# Fitting a nanobody to a Pedobacter ferric uptake regulator family protein

The site on this target, a ferric uptake regulator family protein from Pedobacter, posed a problem of mixed chemistry. Aliphatic and aromatic side chains lay among acids and bases on a largely helical surface, so a binder had to cover greasy patches while accommodating the charges beside them. Every structure and outcome described here was computed, and none came from a binding measurement.

Target sequence: MKNNPPMLTAFTAPISIIDYTELIKEEIIDKIRIYCRSRRMLSSEKRTSIALRLFEVKDFIHPETLWMMLKKENINVSIGCVYTNLRLMEEAGVAISRIDGNRLTLYRIR

Starting nanobody (VHH): QVQLQESGGGLVQAGGSLRLSCAASGTIFGLRVRGWYRQAPGKEREFVAAILQSGRTLYADSVKGRFTISRDNAKNTVYLQMNSLKPEDTAVYYCAVIAYDLDTGELLAYWGQGTQVTVSS

Predicted starting complex, target first:
Amino acid sequence: MKNNPPMLTAFTAPISIIDYTELIKEEIIDKIRIYCRSRRMLSSEKRTSIALRLFEVKDFIHPETLWMMLKKENINVSIGCVYTNLRLMEEAGVAISRIDGNRLTLYRIR
Amino acid sequence: QVQLQESGGGLVQAGGSLRLSCAASGTIFGLRVRGWYRQAPGKEREFVAAILQSGRTLYADSVKGRFTISRDNAKNTVYLQMNSLKPEDTAVYYCAVIAYDLDTGELLAYWGQGTQVTVSS
């Protein structure tokens, strides 16, 4: 056994009993809440909305595109609020960023 | 690569206790949930317990109050304390990691090889 340990393989095994999407959303919100509490920052429904929408995108996105999606959902946030909260989410470990070919920062859920 | 190793299974009389362990070696990027599932012969694999990175725990109704999931982050290990065992708890128990694929965004389940728990009457 020890000489041939099982290898972790990625597969789409059914997880039909548990809604892991909902669990992941709660985990993201909890990580943000813990980080904000450590920085003595207040809770924000706008921040939560930005985080959950980023999660739903699944891919790297420009902050302006995310902002437009939020507007379509009648979530009234400024573009500055989106940028500030995406930066905060990266600091909290719930988002990652990269630079695109036009030197613009893109964000994705971690 | 990440490897999951279950241990602690065995034969126990009804009313007894067992403690399962699941050690993970290697790096699990995008890890969100660690948990336990079980599969009895001729049945589908079913959820038993999970622990989130926050420490929040979830249990199947059939095991609430009898089973406790916990973790030791320093040892990268998750435990399942099983008390008041019943014959219907007899199954192969699988350690699971639910991780977010950083490249595709897909949630994937990774499984250990399983450990047999047999509860005799």
């Amino acid at each position: 056994m020890k000489n041939n340990p099982p290898m972790l393989t990625a597969f789409t095994a059914p997880i039909s009993i548990i809604d892991y999407t909902e669990l992941i959303k709660e985990e993201i919100i909890d990580k943000i809440r813990i980080y904000c509490r450590s920085r003595r920052m207040l809770s924000s429904e706008k921040r939560t909305s930005i985080a959950l929408r980023l999660f739903e995108v699944k891919d790297f996105i420009h902050p302006e595109t995310l902002w437009m999606m939020l507007k379509k959902e009648n979530i009234n946030v400024s573009i500055g609020c989106v940028y500030t909260n995406l930066r905060l989410m990266e600091e909290a470990g719930v988002a990652i960023s990269r630079i695109d070919g036009n030197r613009l920062t893109l964000y994705r859920i971690r | 690569q990440v490897q999951l190793q279950e241990s602690g299974g065995g034969l126990v009389q009804a009313g007894g206790s067992l403690r399962l362990s699941c050690a993970a070696s290697g790096t699990i990027f995008g890890l969100r949930v660690r948990g336990w599932y079980r599969q009895a012969p001729g049945k589908e694999r079913e959820f038993v317990a999970a622990i989130l990175q926050s420490g929040r725990t979830l249990y199947a109704d059939s095991v609430k109050g009898r089973f406790t999931i916990s973790r030791d982050n320093a040892k990268n290990t998750v435990y399942l304390q099983m008390n008041s065992l019943k014959p219907e708890d007899t199954a192969v128990y699988y350690c699971a990691v639910i991780a977010y694929d950083l490249d595709t965004g897909e949630l994937l389940a990774y499984w250990g090889q399983g450990t047999q728990v047999t509860v005799s009457s």

Numbering ran sequentially along each chain, with no antibody scheme. Each candidate was compared with the parent sequence, meaning the best design up to that point.

## CDR2 and CDR3 along the target helix

The first candidate carried R56P in CDR2, where the binder's Arg56 formed a salt bridge with target Glu26. It was expected to be a weaker binder and was dropped. No reliable pose emerged, but proline removes the positive charge and restricts the backbone, either of which could have hurt.

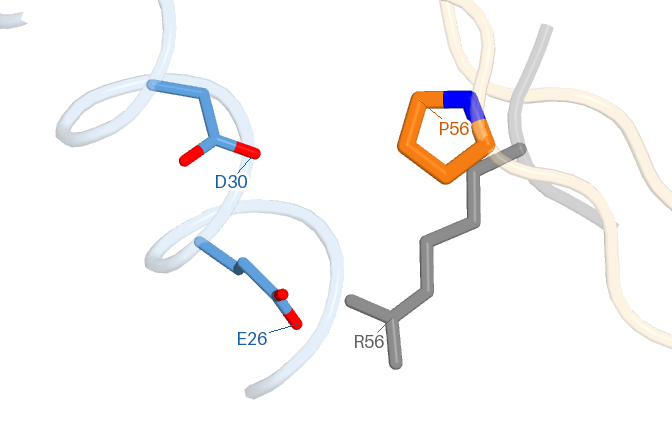
R56P near target Glu26 and Asp30, with the old side chain in gray, the new one in orange and target residues in blue. Each close-up shows one of several predicted models, with close polar atoms joined by dashes; the description keeps to bonds found in a majority of the models.

G105E/Y110I changed two CDR3 positions: Gly105 grazed target Lys58, and Tyr110 had no consistent partner. The prediction was for a weaker binder. The complex could not be modelled with confidence, and neither substitution was tested alone, so the loss could not be assigned to either.

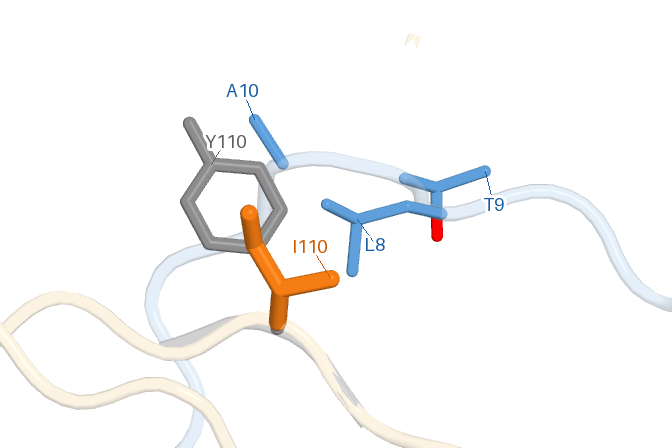
Y110I, with the variant laid onto the earlier design's pose, beside target Leu8, Thr9 and Ala10.

S54T added a methyl group to a CDR2 serine that made a backbone hydrogen bond with target Glu27. Expected binding stayed about the same, and serine was retained. In a shifted pose, threonine kept that bond and added further hydrogen bonding and packing with Glu27, which brought no evident benefit.

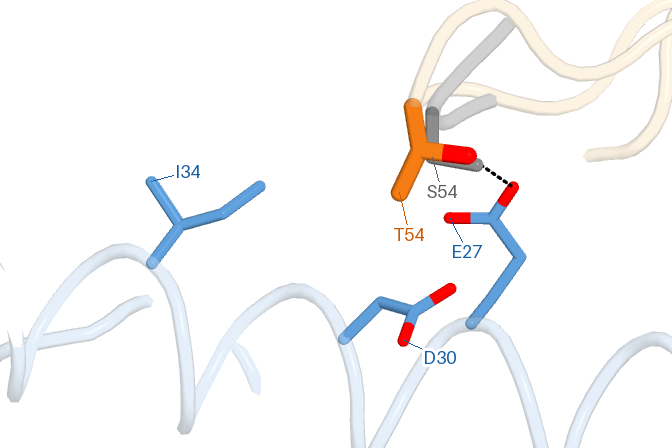
S54T with target Glu27, Asp30 and Ile34.

In CDR3, I98L altered an isoleucine that rested against target Tyr20. This candidate was expected to bind more weakly than the parent sequence. It gave no trustworthy pose. Since the two side chains are similar in size and hydrophobicity, the position of the branch may have mattered.

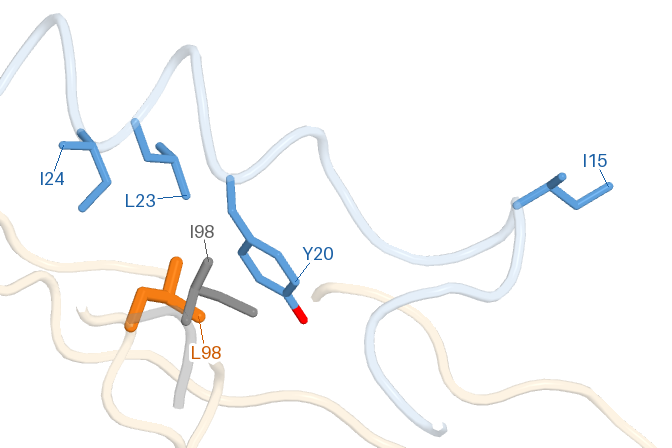
I98L among target Ile15, Tyr20, Leu23 and Ile24.

D103E lengthened an acidic CDR3 side chain that had no persistent contact with the target. Predicted binding was essentially unchanged, and the substitution was not kept. Glutamate found no steady partner either, consistent with a conservative swap at the edge of the interface.

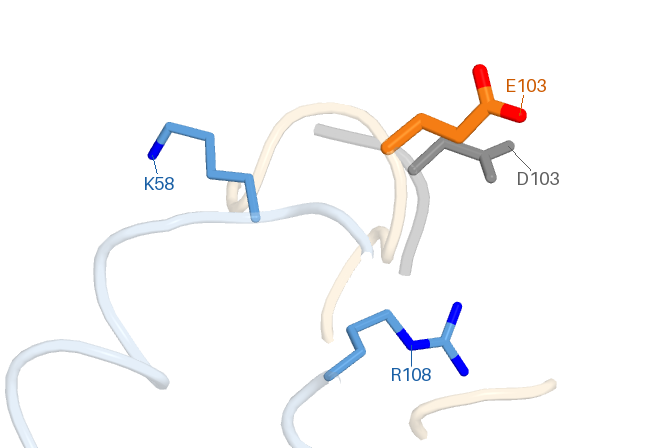
D103E near target Lys58 and Arg108.

I98W placed an indole where the binder's isoleucine met target Tyr20. A weaker binder was expected, and no dependable pose was found. With both leucine and tryptophan disfavored, position 98 appeared to need the compact, beta-branched shape of isoleucine as well as its hydrophobicity.

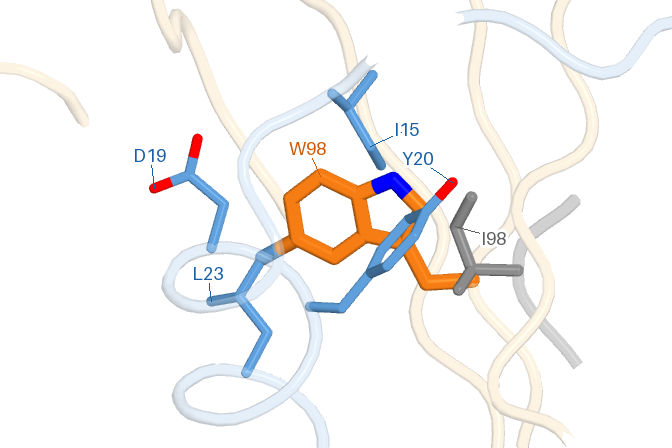
I98W with target Ile15, Asp19, Tyr20 and Leu23.

## The charged residues of CDR1 and CDR2

R32N replaced a CDR1 arginine that leaned on target Ile24 and lay close to the like charge of target Lys31. The candidate was expected to be a stronger binder and became the parent sequence. Asn32 itself made no lasting contact, but the pose moved, and the binder's Ser54 and Tyr100 gained hydrogen bonds to target Glu27 and Thr21, respectively. Relief of charge repulsion was a likely reason for the gain.

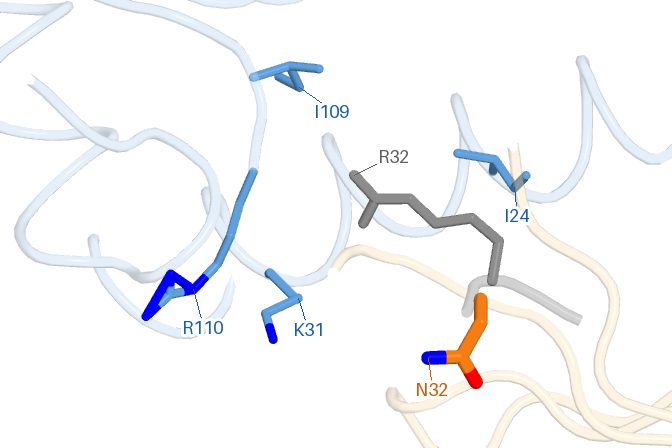
R32N beside target Ile24, Lys31, Ile109 and Arg110.

R56Y removed the CDR2 arginine, which now formed salt bridges with target Glu26 and Asp30 while sitting near target Arg33. Binding was predicted to weaken, so arginine stayed. The pose shifted, and tyrosine only brushed Asp30. Together with the proline result, this suggested that pairing with the acids outweighed any repulsion from the nearby base.

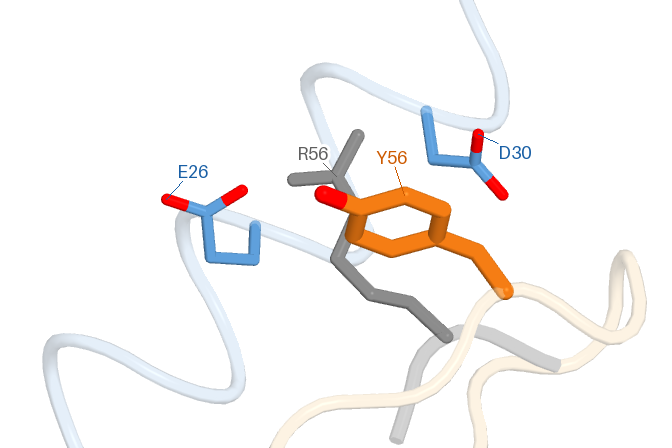
R56Y facing target Glu26 and Asp30.

## CDR3 and the ends of the target chain

L102A trimmed a CDR3 leucine that lay against target Arg108. The candidate was expected to bind about as well as the parent sequence and was not adopted. Alanine made a backbone hydrogen bond to Arg108 and touched target Arg110, while the binder's Asp103 gained a salt bridge to Arg108. These gains may have offset losses elsewhere, including the contact between binder Tyr100 and target Thr21.

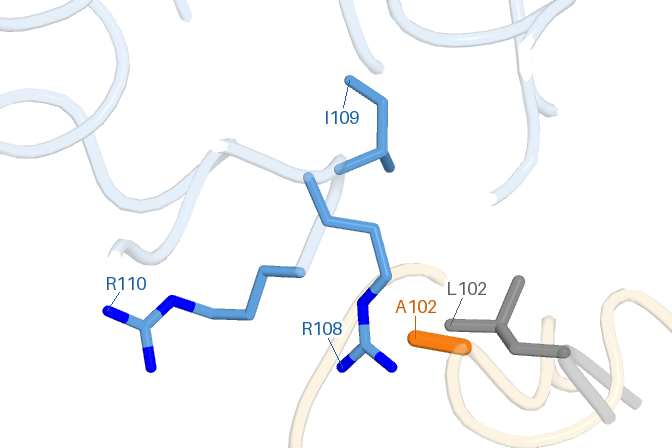
L102A alongside target Arg108, Ile109 and Arg110.

Farther along CDR3, A109Y enlarged an alanine that touched target Phe11 and shared a backbone hydrogen bond with target Thr9. The result was expected to be a weaker binder. Tyrosine reached target Ile15 and Tyr20, but the pose changed and the backbone bond moved to target Met7. The ring probably took up enough room to disturb the fit of the target's N-terminal segment.

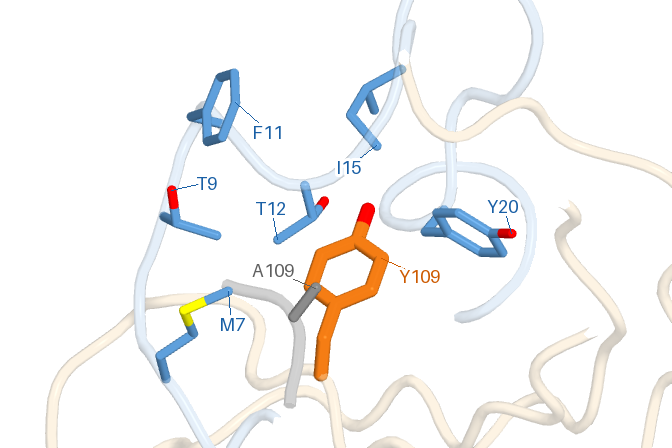
A109Y with target Met7, Thr9, Phe11, Ile15 and Tyr20.

## The helix face around target Glu27

L52H put an imidazole in place of a CDR2 leucine that was seated on target Leu23 and Glu27. This candidate was expected to be a far weaker binder. No convincing pose was available to explain it, although a polar ring would plausibly be costly to bury against a leucine and the carbon stem of a glutamate.

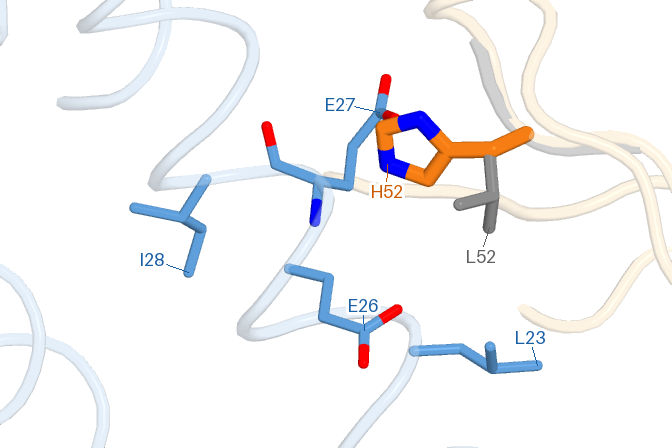
L52H, with the variant laid onto the earlier design's pose, near target Leu23, Glu26, Glu27 and Ile28.

L31I rearranged a CDR1 leucine that contacted target Ile24, Ile28 and Lys31 and shared a backbone hydrogen bond with target Arg110. A stronger binder was predicted, and L31I joined R32N in the parent sequence. Isoleucine lost the backbone bond but kept the packing and extended it to target Glu27 and Val94. Its branching seemed to suit this patch better.

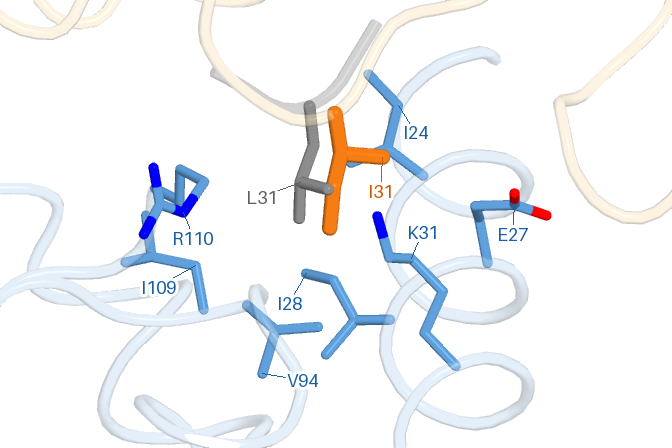
L31I among target Ile24, Glu27, Ile28, Lys31, Val94 and Arg110.

With L52F, a phenyl ring replaced the binder's leucine on target Leu23 and Glu27. Expected binding hardly changed, and the parent sequence stood. Phenylalanine also reached target Glu26, while a shift in pose moved the binder's Val33 from target Tyr20 to Leu23, Ile24 and Glu27. Hydrogen bonds from binder Tyr37 and Ser54 were lost, perhaps cancelling the added packing. Tolerance of this ring pointed to polarity as the trouble with histidine.

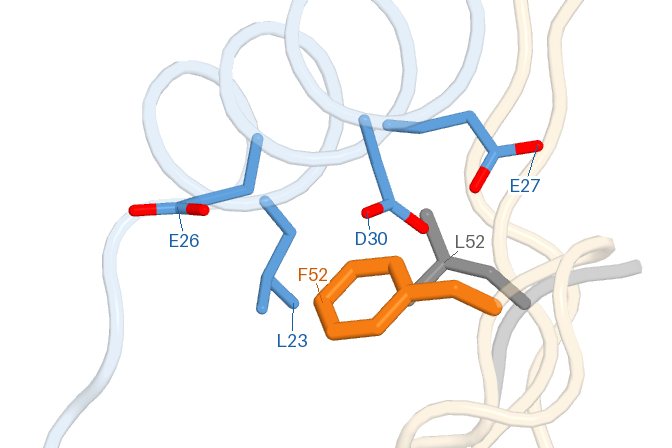
L52F, with the old binder laid onto the new pose, beside target Leu23, Glu26, Glu27 and Asp30.

S54Y introduced a large aromatic group at the CDR2 serine that hydrogen-bonded to target Glu27. The candidate was expected to be neither stronger nor weaker and was set aside. Tyrosine lay against target Glu27, Ile28, Lys31 and Val94 and bonded to the backbone of target Val94 and Arg110. The pose shifted and some other contacts disappeared, but the contacts alone did not explain why so much new interaction yielded no gain.

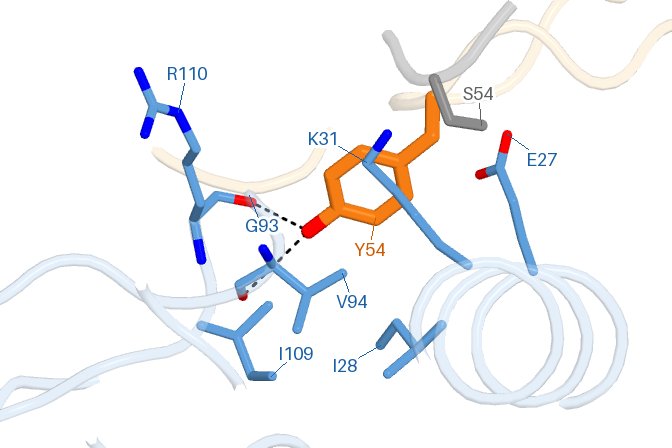
S54Y, with the old binder laid onto the new pose, near target Glu27, Ile28, Lys31, Val94 and Arg110.

## The patch around target Tyr20 and Thr21

L107N exchanged a CDR3 leucine resting on target Tyr20 for an amide of similar size. It was expected to make a weaker binder. Asparagine still touched Tyr20 and hydrogen-bonded to target Thr21, but in the altered pose binder Tyr100 lost Thr21 and binder Leu52 lost target Leu23. The new bond apparently could not compensate for a less hydrophobic contact.

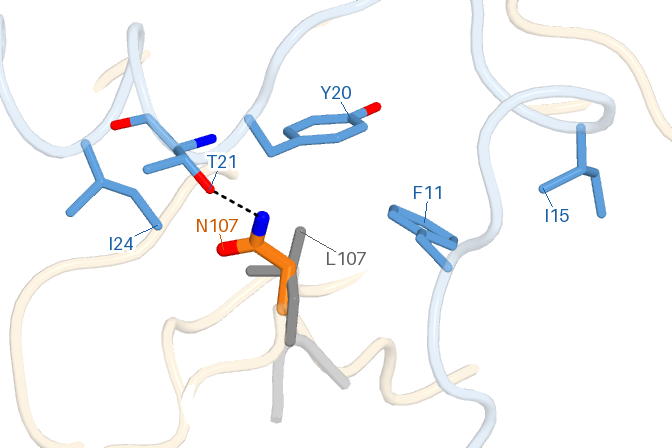
L107N with target Phe11, Ile15, Tyr20, Thr21 and Ile24.

Y100W enlarged the CDR3 tyrosine that hydrogen-bonded to target Thr21 and nestled among Thr21, Ile24, Phe55 and Lys58. Predicted binding fell below that of the parent sequence. Of those partners, tryptophan kept only Phe55, suggesting that the broader indole fitted the space poorly.

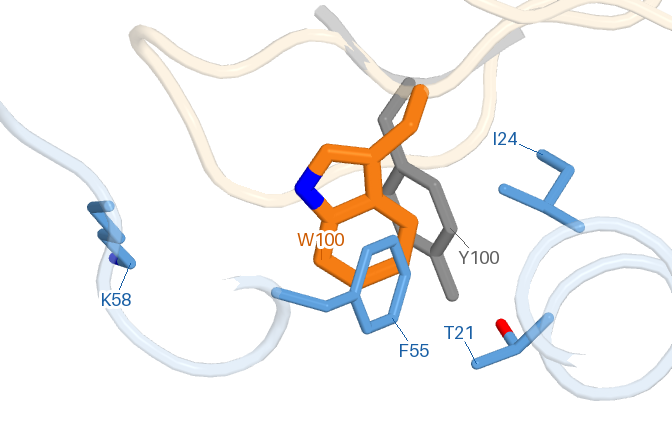
Y100W among target Thr21, Ile24, Phe55 and Lys58.

In CDR1, V33M lengthened a valine that touched target Tyr20. A much weaker binder was expected. The candidate could not be placed reliably on the target, so the cause was uncertain, but a long, flexible chain may have crowded a space suited to a short, branched one.

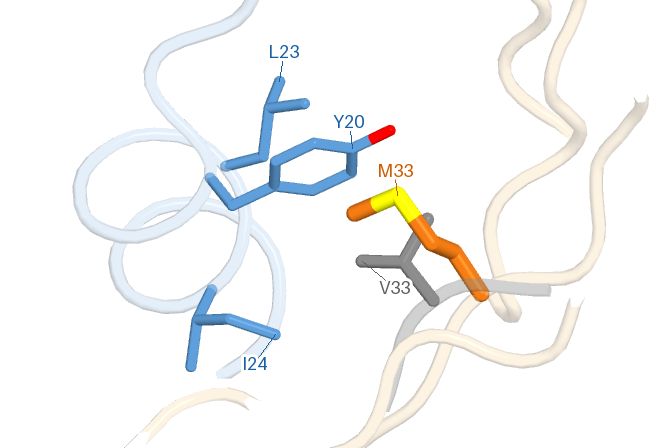
V33M near target Tyr20, Leu23 and Ile24.

## CDR2 on the helix and CDR3 on the strand

L52F/L102A combined two earlier substitutions, replacing the binder's Leu52 on target Leu23 and Glu27 and its Leu102 on target Arg108. This candidate was expected to be a far stronger binder, and both substitutions were kept.

Phe52 covered target Leu23, Glu26 and Glu27, while Ala102 made a backbone hydrogen bond to target Arg108 and lay against Arg108 and Arg110. As the pose shifted, binder Val33 moved from target Tyr20 to Leu23 and Glu27, binder Ser54 traded its backbone bond to Glu27 for a hydrogen bond to target Asp30, and binder Tyr37 lost its bond to Tyr20. Neither substitution had helped alone, although L102A had been tested before L31I was present. One possible reading was that the smaller residue let CDR3 settle against the strand in the orientation that phenylalanine favored.

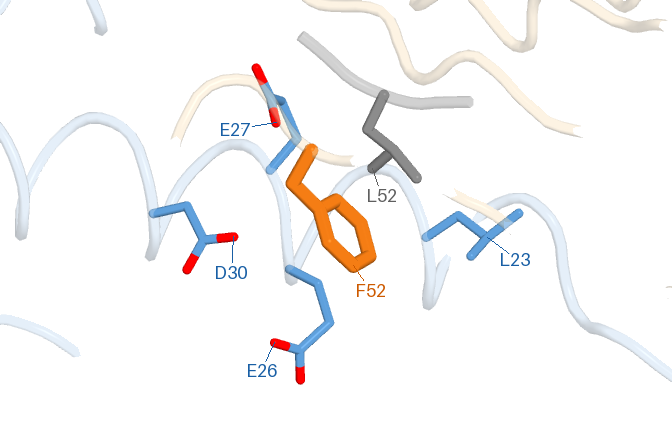
L52F beside target Leu23, Glu26, Glu27 and Asp30.

## The interface as a whole

The best design overall carried L31I/R32N/L52F/L102A. It was expected to be a far stronger binder than the starting nanobody, though its interface was predicted with only moderate confidence.

Final sequence: QVQLQESGGGLVQAGGSLRLSCAASGTIFGINVRGWYRQAPGKEREFVAAIFQSGRTLYADSVKGRFTISRDNAKNTVYLQMNSLKPEDTAVYYCAVIAYDADTGELLAYWGQGTQVTVSS

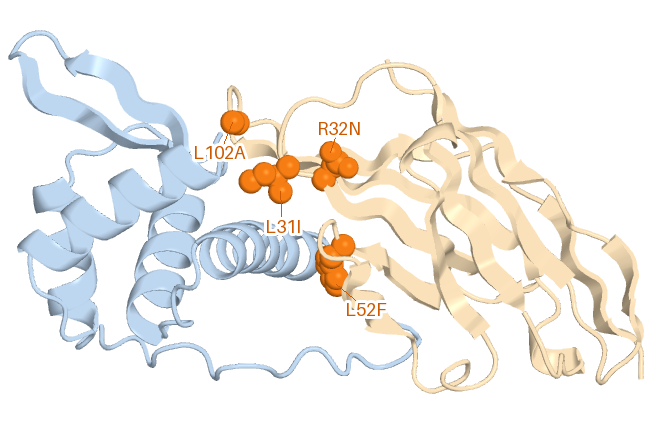
The whole final complex, with the target in pale blue, the binder in pale orange and the side chains that differ from the start as orange spheres.

The predictions favored closely fitted hydrophobic cover for the target helix from Tyr20 to Ile28. On the binder, that meant beta-branched side chains at Ile31, Val33 and Ile98, leucine at 107, and tyrosine at 100 reaching toward target Phe55. Position 52 needed a nonpolar residue, with phenylalanine paying off only alongside alanine at 102, next to the target's C-terminal strand.

For charge, the predictions favored arginine at binder position 56, opposite target Glu26 and Asp30, and a neutral residue at 32, where arginine had approached target Lys31. Binder positions 54 and 103 tolerated the substitutions tried without gaining from them.

The changes to avoid in the binder were polar side chains at 52 or 107, extra bulk at 33, 98, 100 or 109, different branching at 98, and loss of the charge at 56. On this surface, shape and charge placement were better guides to predicted binding than the addition of new contacts.